Substitutions in an antibody Fv against acylphosphatase

The target is acylphosphatase from Actinomycetota: MTDVARPDVQACEQVRLTAWVRGRVQGVGFRWWVRARALELGLTGVARNLPDSRVEVVAEGPRERCAELLELLSGVPRHGRPGFVAGVTAEWSTARGGYSGFTQA

The starting Fv, numbered sequentially along each chain, is: VH: QVQLVQSGAEVKKPGSSVKVSCKASGGTLSDLFVHWVRQAPGQGLEWIGRIFTSDGSTNYNQKFKGRATITADKSTSTAYMELSSLRSEDTAVYYCARYLFLSLISAEYWGQGTLVTVSS VL: QIQLTQSPSSLSASVGDRVTITCSASSSVLRIYWYQQKPGKAPKAWIYYTDSLASGVPSRFSGSGSGTDYTLTISSLQPEDFATYYCQQRLNSPPTFGGGTKVEIK

Co-folded model of the target and the binder:
């Protein structure tokens, strides 16, 4: 008899993606667009304007879904991405939790 | 242009292990997923697992958990898939692949495939 | 994990016929990818994001669908379309493939 709890050690790995988007990305609806894409992917987190005109995107969830969000930020515009993305830098870390849904700040 | 070149065909006995290599040429294996997929003769495609090369994080199809080990060596731009406790039903062509999450950014890359035959 | 059921498993059709292949998911997915595979070759990406044709794919191919039900359509079958077609989902781990649909030309 197997009495071990359902083994889900290979269940969706939860990670944090932190991306910094530069370009013409403030005041053009970009954060709202990011939120829409993140919600479709089931990600939690925030897109926030920074004082230096960048947008910071923090997303938590499965690594593959965070990777898709990063590709949406940095690749050819899809789904009516507003503004103009000149570049994206990103860091990966362990998910910390604490987000409810995906918000703008 | 990245190409994925796999190691050659192998003939193995039941109970043994096989390790297939997948070398990227024309680029590096940095900050990307390498997936392994197999296809038994006359059958469909079956996902084995993947590795994220920057930190070595792996994810496996539960069917192969405990038997499959996927690794990568960034210094040689080579990924590996090892399958242990081989059975005759493991006879298949094994592919490495770099899937696209976005279809318009870059071409999807697949290795040429490695036939592994398990027979006594 | 999400099971993808392709229908039919095989078909024969004449040049010029309209061919429709279905891919049904056991639970909702956001999008489906399609591959074409010819004997002895690795699969080739054919349709991305449910409905976006890969580079070089003829316009007689189209994809559609949402939720659990997706299709690949060939509006006028040509002899070079003989192949096996696979659907795939990638957003719910593990990624899974449909069982394939073999298309044969009469």
């Amino acid at each position: 008899m197997t009495d071990v709890a359902r083994p889900d050690v290979q269940a969706c790995e939860q990670v944090r993606l932190t991306a910094w988007v530069r370009g013409r990305v403030q005041g053009v609806g970009f954060r709202w667009w990011v939120r829409a894409r993140a919600l479709e992917l089931g990600l939690t987190g925030v897109a926030r304007n920074l004082p230096d005109s960048r947008v910071e995107v923090v997303a938590e969830g499965p690594r593959e879904r965070c990777a898709e969000l990063l590709e949406l930020l940095s690749g050819v515009p899809r789904h009516g991405r507003p503004g103009f993305v000149a570049g994206v830098t990103a860091e990966w870390s362990t998910a910390r939790g604490g987000y409810s849904g995906f918000t703008q700040a | 242009q990245v190409q994925l070149v796999q190691s050659g065909a192998e003939v193995k006995k039941p109970g043994s292990s096989v390790k297939v290599s997948c070398k990227a040429s024309g680029g590096t294996l940095s900050d990307l997923f390498v997936h392994w997929v197999r296809q038994a003769p006359g059958q469909g495609l079956e996902w084995i697992g993947r590795i994220f090369t920057s930190d070595g994080s792996t994810n496996y199809n539960q069917k192969f958990k405990g038997r499959a080990t996927i690794t990568a060596d960034k210094s040689t731009s080579t990924a590996y898939m090892e399958l242990s406790s081989l059975r005759s039903e493991d006879t298949a062509v094994y592919y490495c692949a770099r899937y696209l999450f976005l279809s318009l950014i870059s071409a999807e890359y697949w290795g040429q495939g490695t036939l592994v035959t398990v027979s006594s | 994990q999400i099971q993808l059921t392709q229908s039919p498993s095989s078909l024969s059709a004449s040049v010029g016929d309209r061919v429709t292949i279905t891919c049904s998911a056991s639970s909702s997915v956001l999008r489906i990818y399609w591959y074409q595979q010819k004997p002895g070759k690795a699969p080739k990406a054919w349709i991305y994001y449910t409905d976006s044709l890969a580079s070089g794919v003829p316009s007689r191919f189209s994809g559609s669908g949402s939720g659990t039900d997706y299709t690949l359509t060939i509006s006028s079958l040509q002899p070079e379309d003989f192949a096996t077609y696979y659907c795939q989902q990638r957003l719910n781990s593990p990624p899974t493939f449909g069982g394939g649909t073999k298309v044969e030309i009469k």

All structures and binding outcomes here are computed, not measured.

Heavy Phe101 rests against target Glu71, and light Leu30 against target Leu41. Do heavy Phe101→Arg and light Leu30→Tyr compromise binding?

Result: Yes, predicted binding suffers badly, and no reliable pose emerges. Either contact may matter, but the pair cannot show which. The starting design remains the baseline.

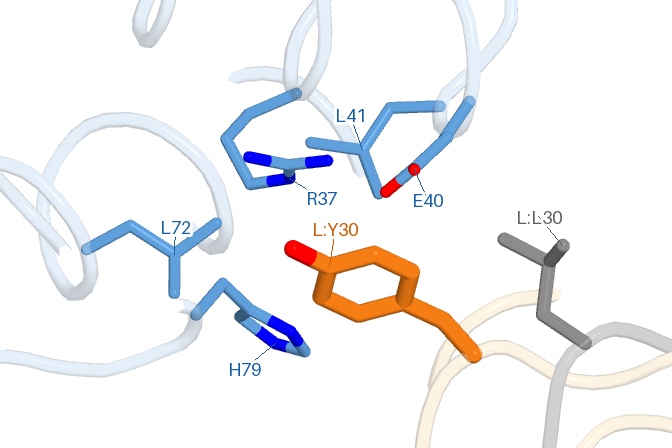
Light Leu30→Tyr near target Glu40 and Leu41, with the old side chain gray, the new one orange and target residues blue. These views use one predicted model apiece and draw its polar contacts as dashes; some don't hold up in repeat predictions, and the text doesn't count them.

Light Arg31 forms a salt bridge with target Glu68, while light Ser93 has no steady partner. Do light Arg31→Pro and Ser93→Arg weaken or strengthen the association?

Result: They greatly weaken the predicted association, leaving the pose uncertain. Proline cannot keep the salt bridge and restricts the backbone, which may contribute.

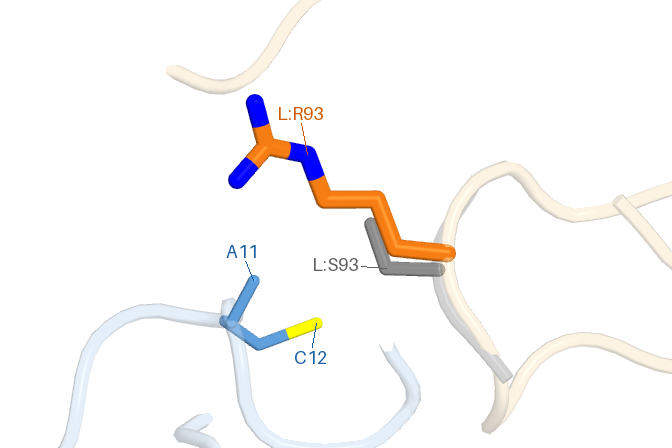
Light Ser93→Arg near target Ala11 and Cys12.

Heavy Leu102 makes no lasting contact, while light Tyr49 hydrogen-bonds to target Glu68 and leans on target Arg78. Would the Fv bind better or worse after heavy Leu102→Ser and light Tyr49→Ser?

Result: Better, by prediction, and both enter the baseline. Light Ser49 keeps the hydrogen bond, light Ser52 now meets target Arg78, and heavy Ser102 grazes target Ser74. Heavy Phe33 and Phe101 lose some packing, so the contacts do not clearly explain the gain.

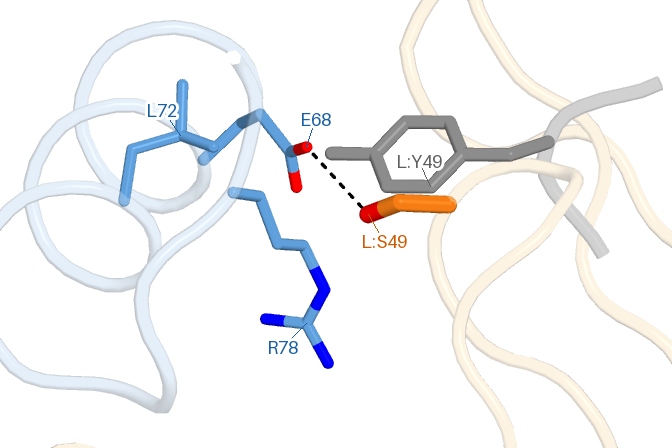
Light Tyr49→Ser near target Glu68, Leu72 and Arg78.

Heavy Tyr99 hydrogen-bonds to target Glu71, and light Leu30 touches target Leu41 and Arg65. Do heavy Tyr99→His and light Leu30→Tyr sacrifice binding strength?

Result: Yes, much of the predicted strength goes, and the Fv cannot be placed reliably. Both designs with light Tyr30 fare poorly, suggesting that its ring fits badly, though it is never tested alone.

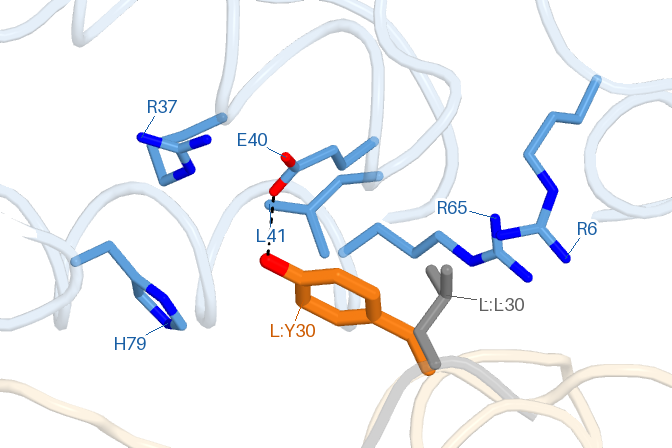
Light Leu30→Tyr near target Leu41 and Arg65.

Light Arg31 pairs with target Glu40 and Glu68 and hydrogen-bonds to target His79, while light Asn92 hydrogen-bonds to target Arg65. Is binding compromised by light Arg31→Tyr and Asn92→Ser?

Result: Yes, severely in the model, with no dependable pose. Removing a positive charge between two glutamates is a plausible cause, as is shortening light residue 92.

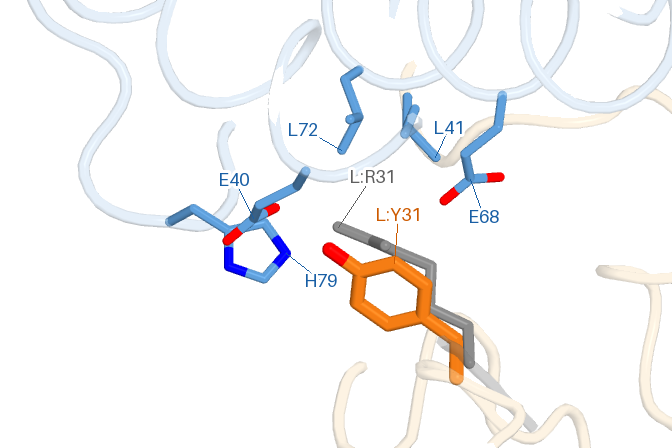
Light Arg31→Tyr, overlaid on the baseline pose, near target Glu40, Glu68 and His79.

Target Glu68 holds a salt bridge with light Arg31 and a hydrogen bond with light Ser49. Do light Arg31→Ser and Ser49→Asp loosen or tighten the association?

Result: They loosen the computed association sharply, and the pose is unresolved. Removing a positive charge while adding a negative one probably suits this acidic patch poorly.

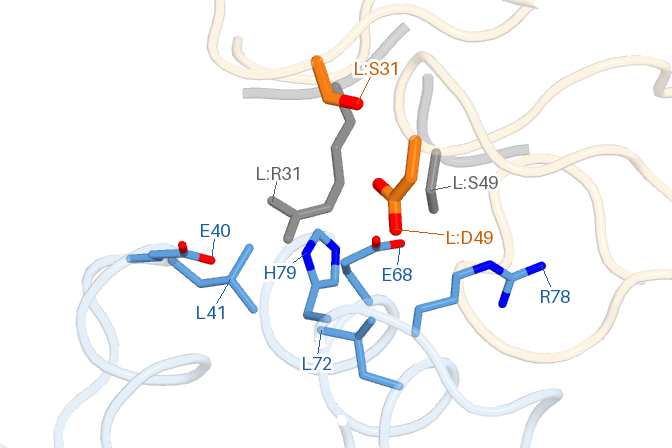
Light Arg31→Ser and Ser49→Asp, overlaid on the baseline pose, near target Glu40, Glu68 and Arg78.

Heavy Asn59 brushes target Gln10 and Glu64, and light Tyr33 hydrogen-bonds to target Glu68. Would binding be better or worse with heavy Asn59→Leu and light Tyr33→Lys?

Result: Better, as modelled, and both are carried forward. Heavy Leu59 only skims target Glu64, and light Lys33 has no steady contact. Heavy Phe33 and Ser57 gain packing on target Glu64 and Arg63 respectively, while some polar contacts lapse. Lysine may complement the acidic surface from a distance, but neither substitution is isolated.

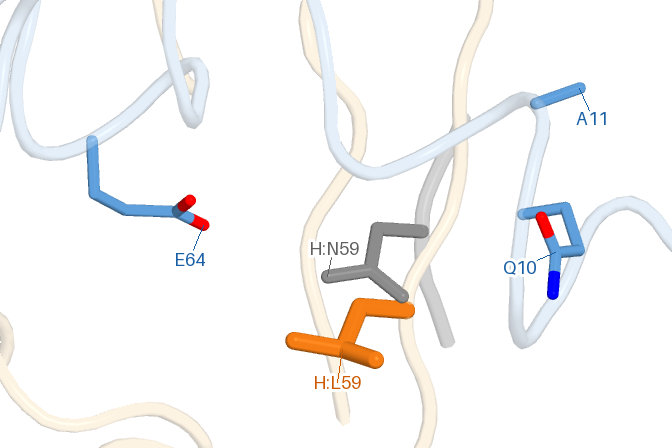
Heavy Asn59→Leu near target Gln10, Ala11 and Glu64.

Light Leu30 lies against target Leu41, and light Ser49 now against target Arg78. Do light Leu30→Asp and Ser49→Glu cost binding strength?

Result: Yes, predicted strength falls. Light Asp30 gains a salt bridge to target Arg65, and light Glu49 hydrogen-bonds to target His79 but sits near target Glu68. That repulsion, with light Arg31 losing target Glu40 and His79, may outweigh the gains.

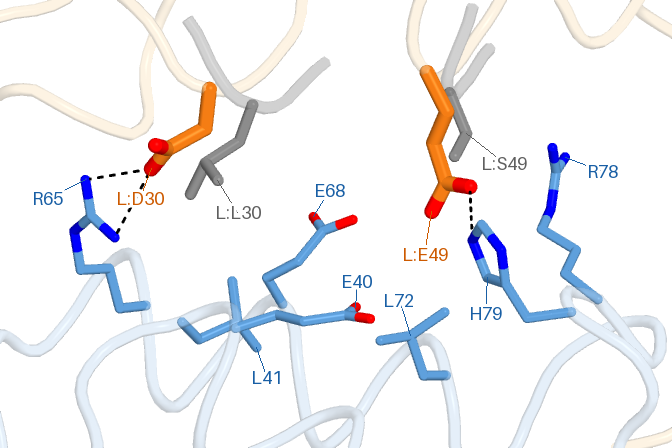
Light Leu30→Asp and Ser49→Glu near target Arg65, Glu68 and His79.

Light Asn92 and Ser93 just reach target Arg65 and Glu64, respectively. Do light Asn92→Glu and Ser93→Arg weaken or strengthen the association?

Result: They weaken it greatly in the prediction, although each forms a salt bridge with its target neighbor. Heavy Phe33 and Ser57 lose their recent packing, and heavy Arg50 nears the like-charged target Arg63. New charge pairs may not repay a disturbed fit elsewhere.

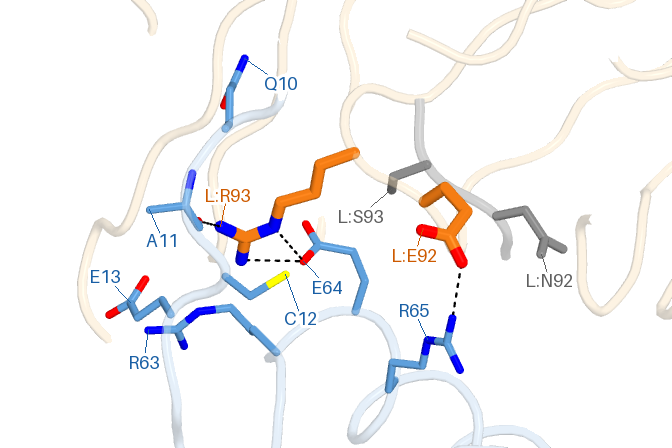
Light Asn92→Glu and Ser93→Arg near target Arg63, Glu64 and Arg65.

In the third heavy-chain binding loop, Tyr99 contacts target Glu71, and Leu104 grazes target Ser74, Ala86 and Gly87. Would the Fv bind better or worse after heavy Tyr99→Trp and Leu104→Tyr?

Result: Far worse, by prediction. Neither new ring keeps a steady contact, and light Arg31 loses target His79, although light Tyr48 gains a hydrogen bond to target Arg78. The larger side chains may not fit here.

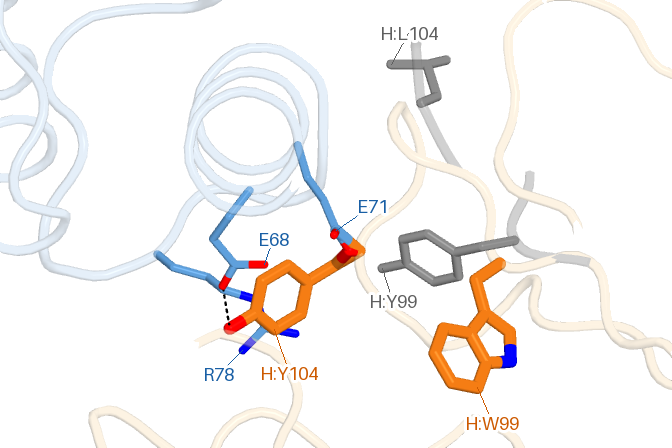
Heavy Tyr99→Trp and Leu104→Tyr with target Glu68, Glu71 and Arg78, the baseline Fv overlaid on the new pose.

Heavy Ser57 rests on target Arg63, and heavy Ser106 skims target Glu71, Ser74 and Gly75. Do heavy Ser57→Arg and Ser106→Lys sacrifice strength?

Result: Yes, computed strength drops steeply. Heavy Lys106 forms a salt bridge with target Glu71 but approaches target Arg78, heavy Arg57 hardly reaches target Arg63, and the pose shifts. Placing positive charges beside target arginines is a likely cost.

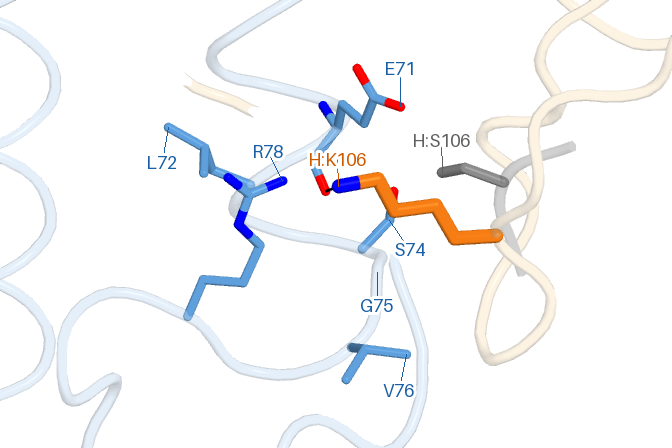
Heavy Ser106→Lys near target Glu71, Gly75 and Arg78.

Heavy Arg50 pairs with target Glu64, and light Arg31 with target Glu40 and Glu68. Do heavy Arg50→Tyr and light Arg31→Lys compromise binding?

Result: Yes, predicted binding is far poorer, with no trustworthy pose. Lysine keeps its position's charge whereas tyrosine does not, so the heavy-chain salt bridge is a reasonable suspect, though lysine's shorter reach could also matter.

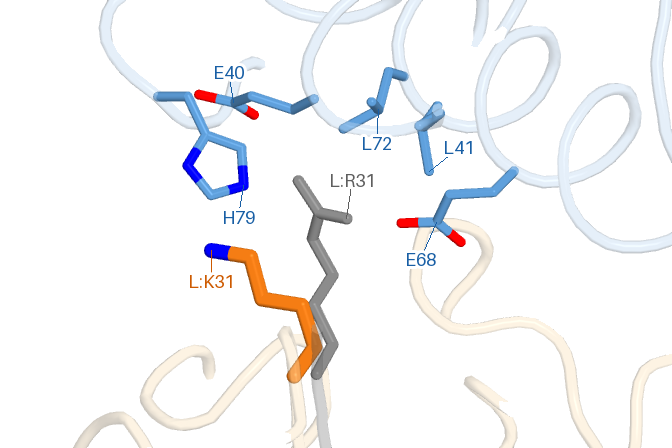
Light Arg31→Lys, overlaid on the baseline pose, near target Glu40 and Glu68.

Heavy Ser54 touches target Trp92, and light Ser49 touches target Arg78. Do heavy Ser54→Val and light Ser49→Tyr weaken or strengthen the association?

Result: They strengthen the predicted association, and both join the baseline. Heavy Val54 offers target Trp92 a nonpolar surface. The restored light Tyr49 lies across target Glu68, Glu71, Leu72 and Arg78, hydrogen-bonding to Glu71. Fuller packing may explain the gain, but an earlier design improves while losing this tyrosine, so its own share is unclear.

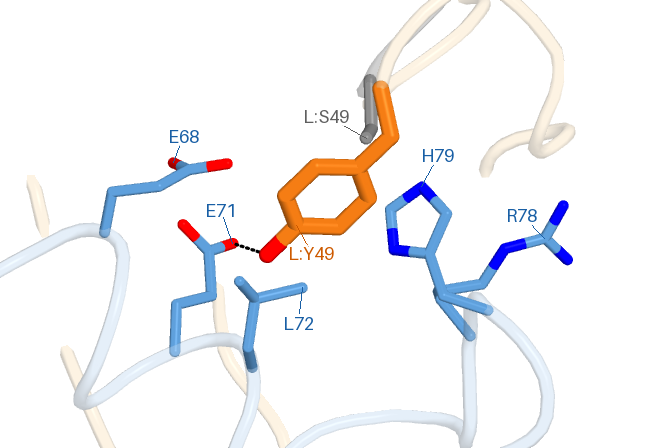
Light Ser49→Tyr near target Glu68, Glu71, Leu72 and Arg78.

Salt bridges join heavy Asp55 to target Arg63 and light Arg31 to target Glu68. Would binding be better or worse after heavy Asp55→Tyr and light Arg31→Asp?

Result: Much worse, as computed, and no pose is convincing. Neither salt bridge can survive, and light Asp31 would probably repel target Glu68.

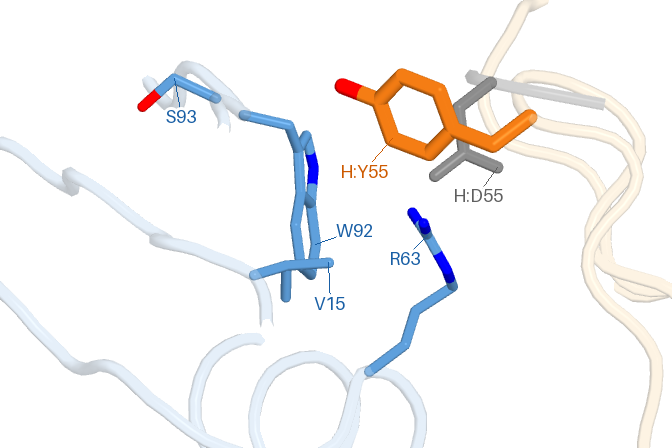
Heavy Asp55→Tyr near target Arg63 and Trp92.

Light Arg31 pairs with target Glu68, and light Tyr49 covers the same helix. Do light Arg31→Leu and Tyr49→Arg sacrifice strength?

Result: No, predicted strength is about the same, and the baseline stays. Light Leu31 packs against target Glu68, while light Arg49 forms a salt bridge with target Glu71 despite nearby target Arg78. Light Arg31 is thus replaceable here, perhaps because the new arginine keeps a positive charge on the acidic helix.

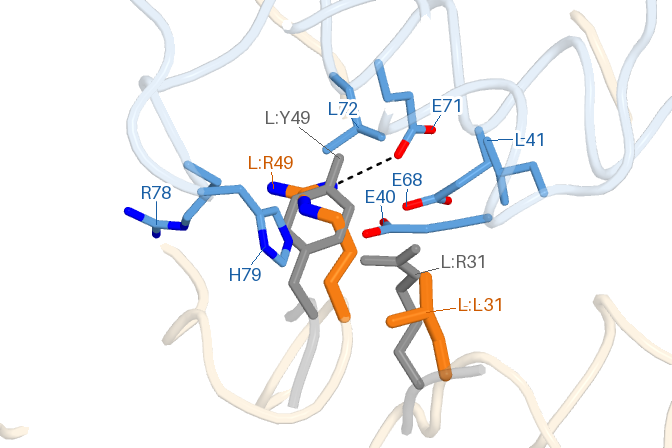
Light Arg31→Leu and Tyr49→Arg near target Glu68, Glu71 and Arg78.

Heavy Tyr99 hydrogen-bonds to target Glu71, and light Asn92 brushes target Arg65. Is binding compromised by heavy Tyr99→Arg and light Asn92→Ser?

Result: Yes, modelled binding declines. Heavy Arg99 forms salt bridges with target Glu68 and Glu71, and light Ser92 still grazes target Arg65. However, heavy Leu104, light Tyr49 and light Leu91 lose some packing, which may outweigh the added attraction.

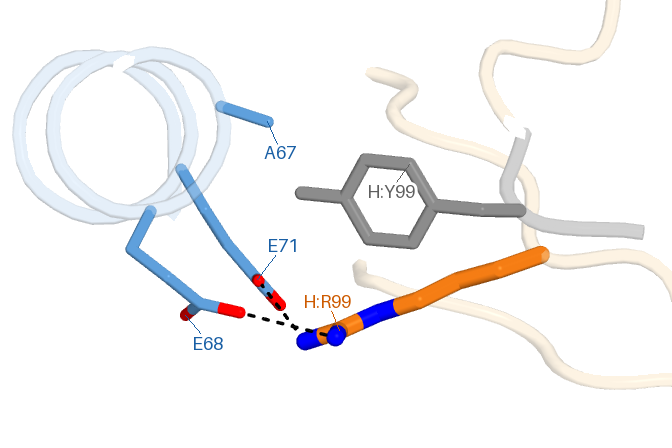
Heavy Tyr99→Arg near target Ala67, Glu68 and Glu71.

Heavy Ser103 sits against target Gly87, and heavy Ile105 just reaches target Ser74. Do heavy Ser103→Tyr and Ile105→Leu weaken or strengthen the association?

Result: Neither, as binding is expected to be similar, and the baseline stays. Heavy Tyr103 grazes target Ser74 and heavy Leu105 has no steady partner, suggesting that these positions contribute little.

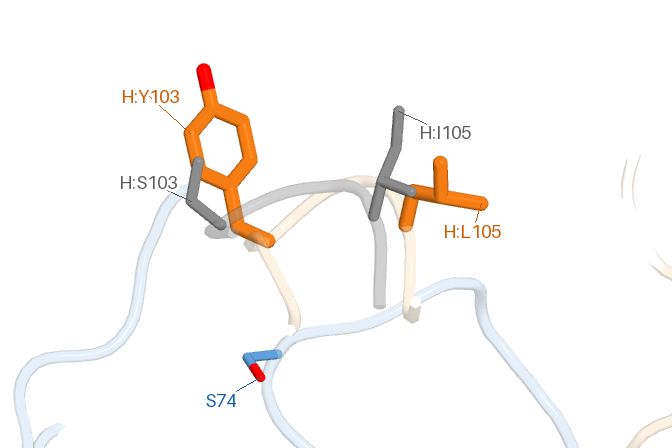
Heavy Ser103→Tyr and Ile105→Leu near target Ser74, the baseline Fv overlaid on the new pose.

The best design overall carries heavy Ser54→Val, Asn59→Leu and Leu102→Ser with light Tyr33→Lys. It is predicted to bind far better than the start, with a confidently modelled interface: VH: QVQLVQSGAEVKKPGSSVKVSCKASGGTLSDLFVHWVRQAPGQGLEWIGRIFTVDGSTLYNQKFKGRATITADKSTSTAYMELSSLRSEDTAVYYCARYLFSSLISAEYWGQGTLVTVSS VL: QIQLTQSPSSLSASVGDRVTITCSASSSVLRIKWYQQKPGKAPKAWIYYTDSLASGVPSRFSGSGSGTDYTLTISSLQPEDFATYYCQQRLNSPPTFGGGTKVEIK

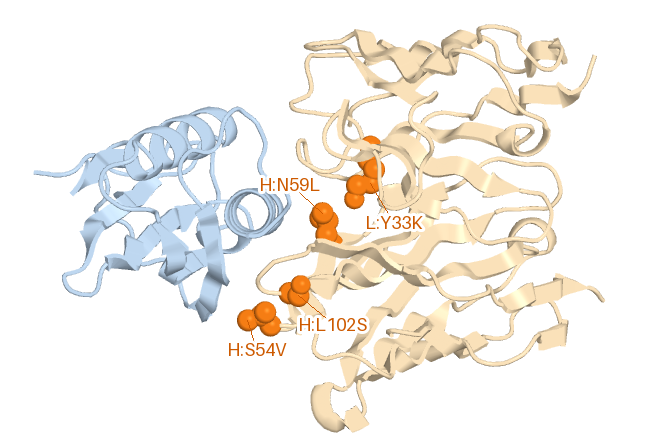
The final complex, with the target pale blue, the Fv pale orange and side chains that differ from the start as orange spheres.

The predictions favor a binder that matches the charges along the target helix from Arg63 to Leu72. Acidic heavy Asp55 meets target Arg63, while basic heavy Arg50 and light Arg31 meet target Glu64 and Glu68. Heavy Tyr99 and light Tyr49 hydrogen-bond to target Glu71, although light Leu31 with Arg49 serves about equally well. Nonpolar side chains supply packing: heavy Leu32, Phe52 and Val54 on target Trp92, and heavy Phe33 with light Leu30 and Leu91 on the helix.

Judging from paired substitutions, the predictions disfavor acidic residues near target Glu68, tyrosine at light 30, larger rings at heavy 99 and 104 together, and positive charges at heavy 57 and 106 together. They favor keeping existing packing over trading it for extra salt bridges.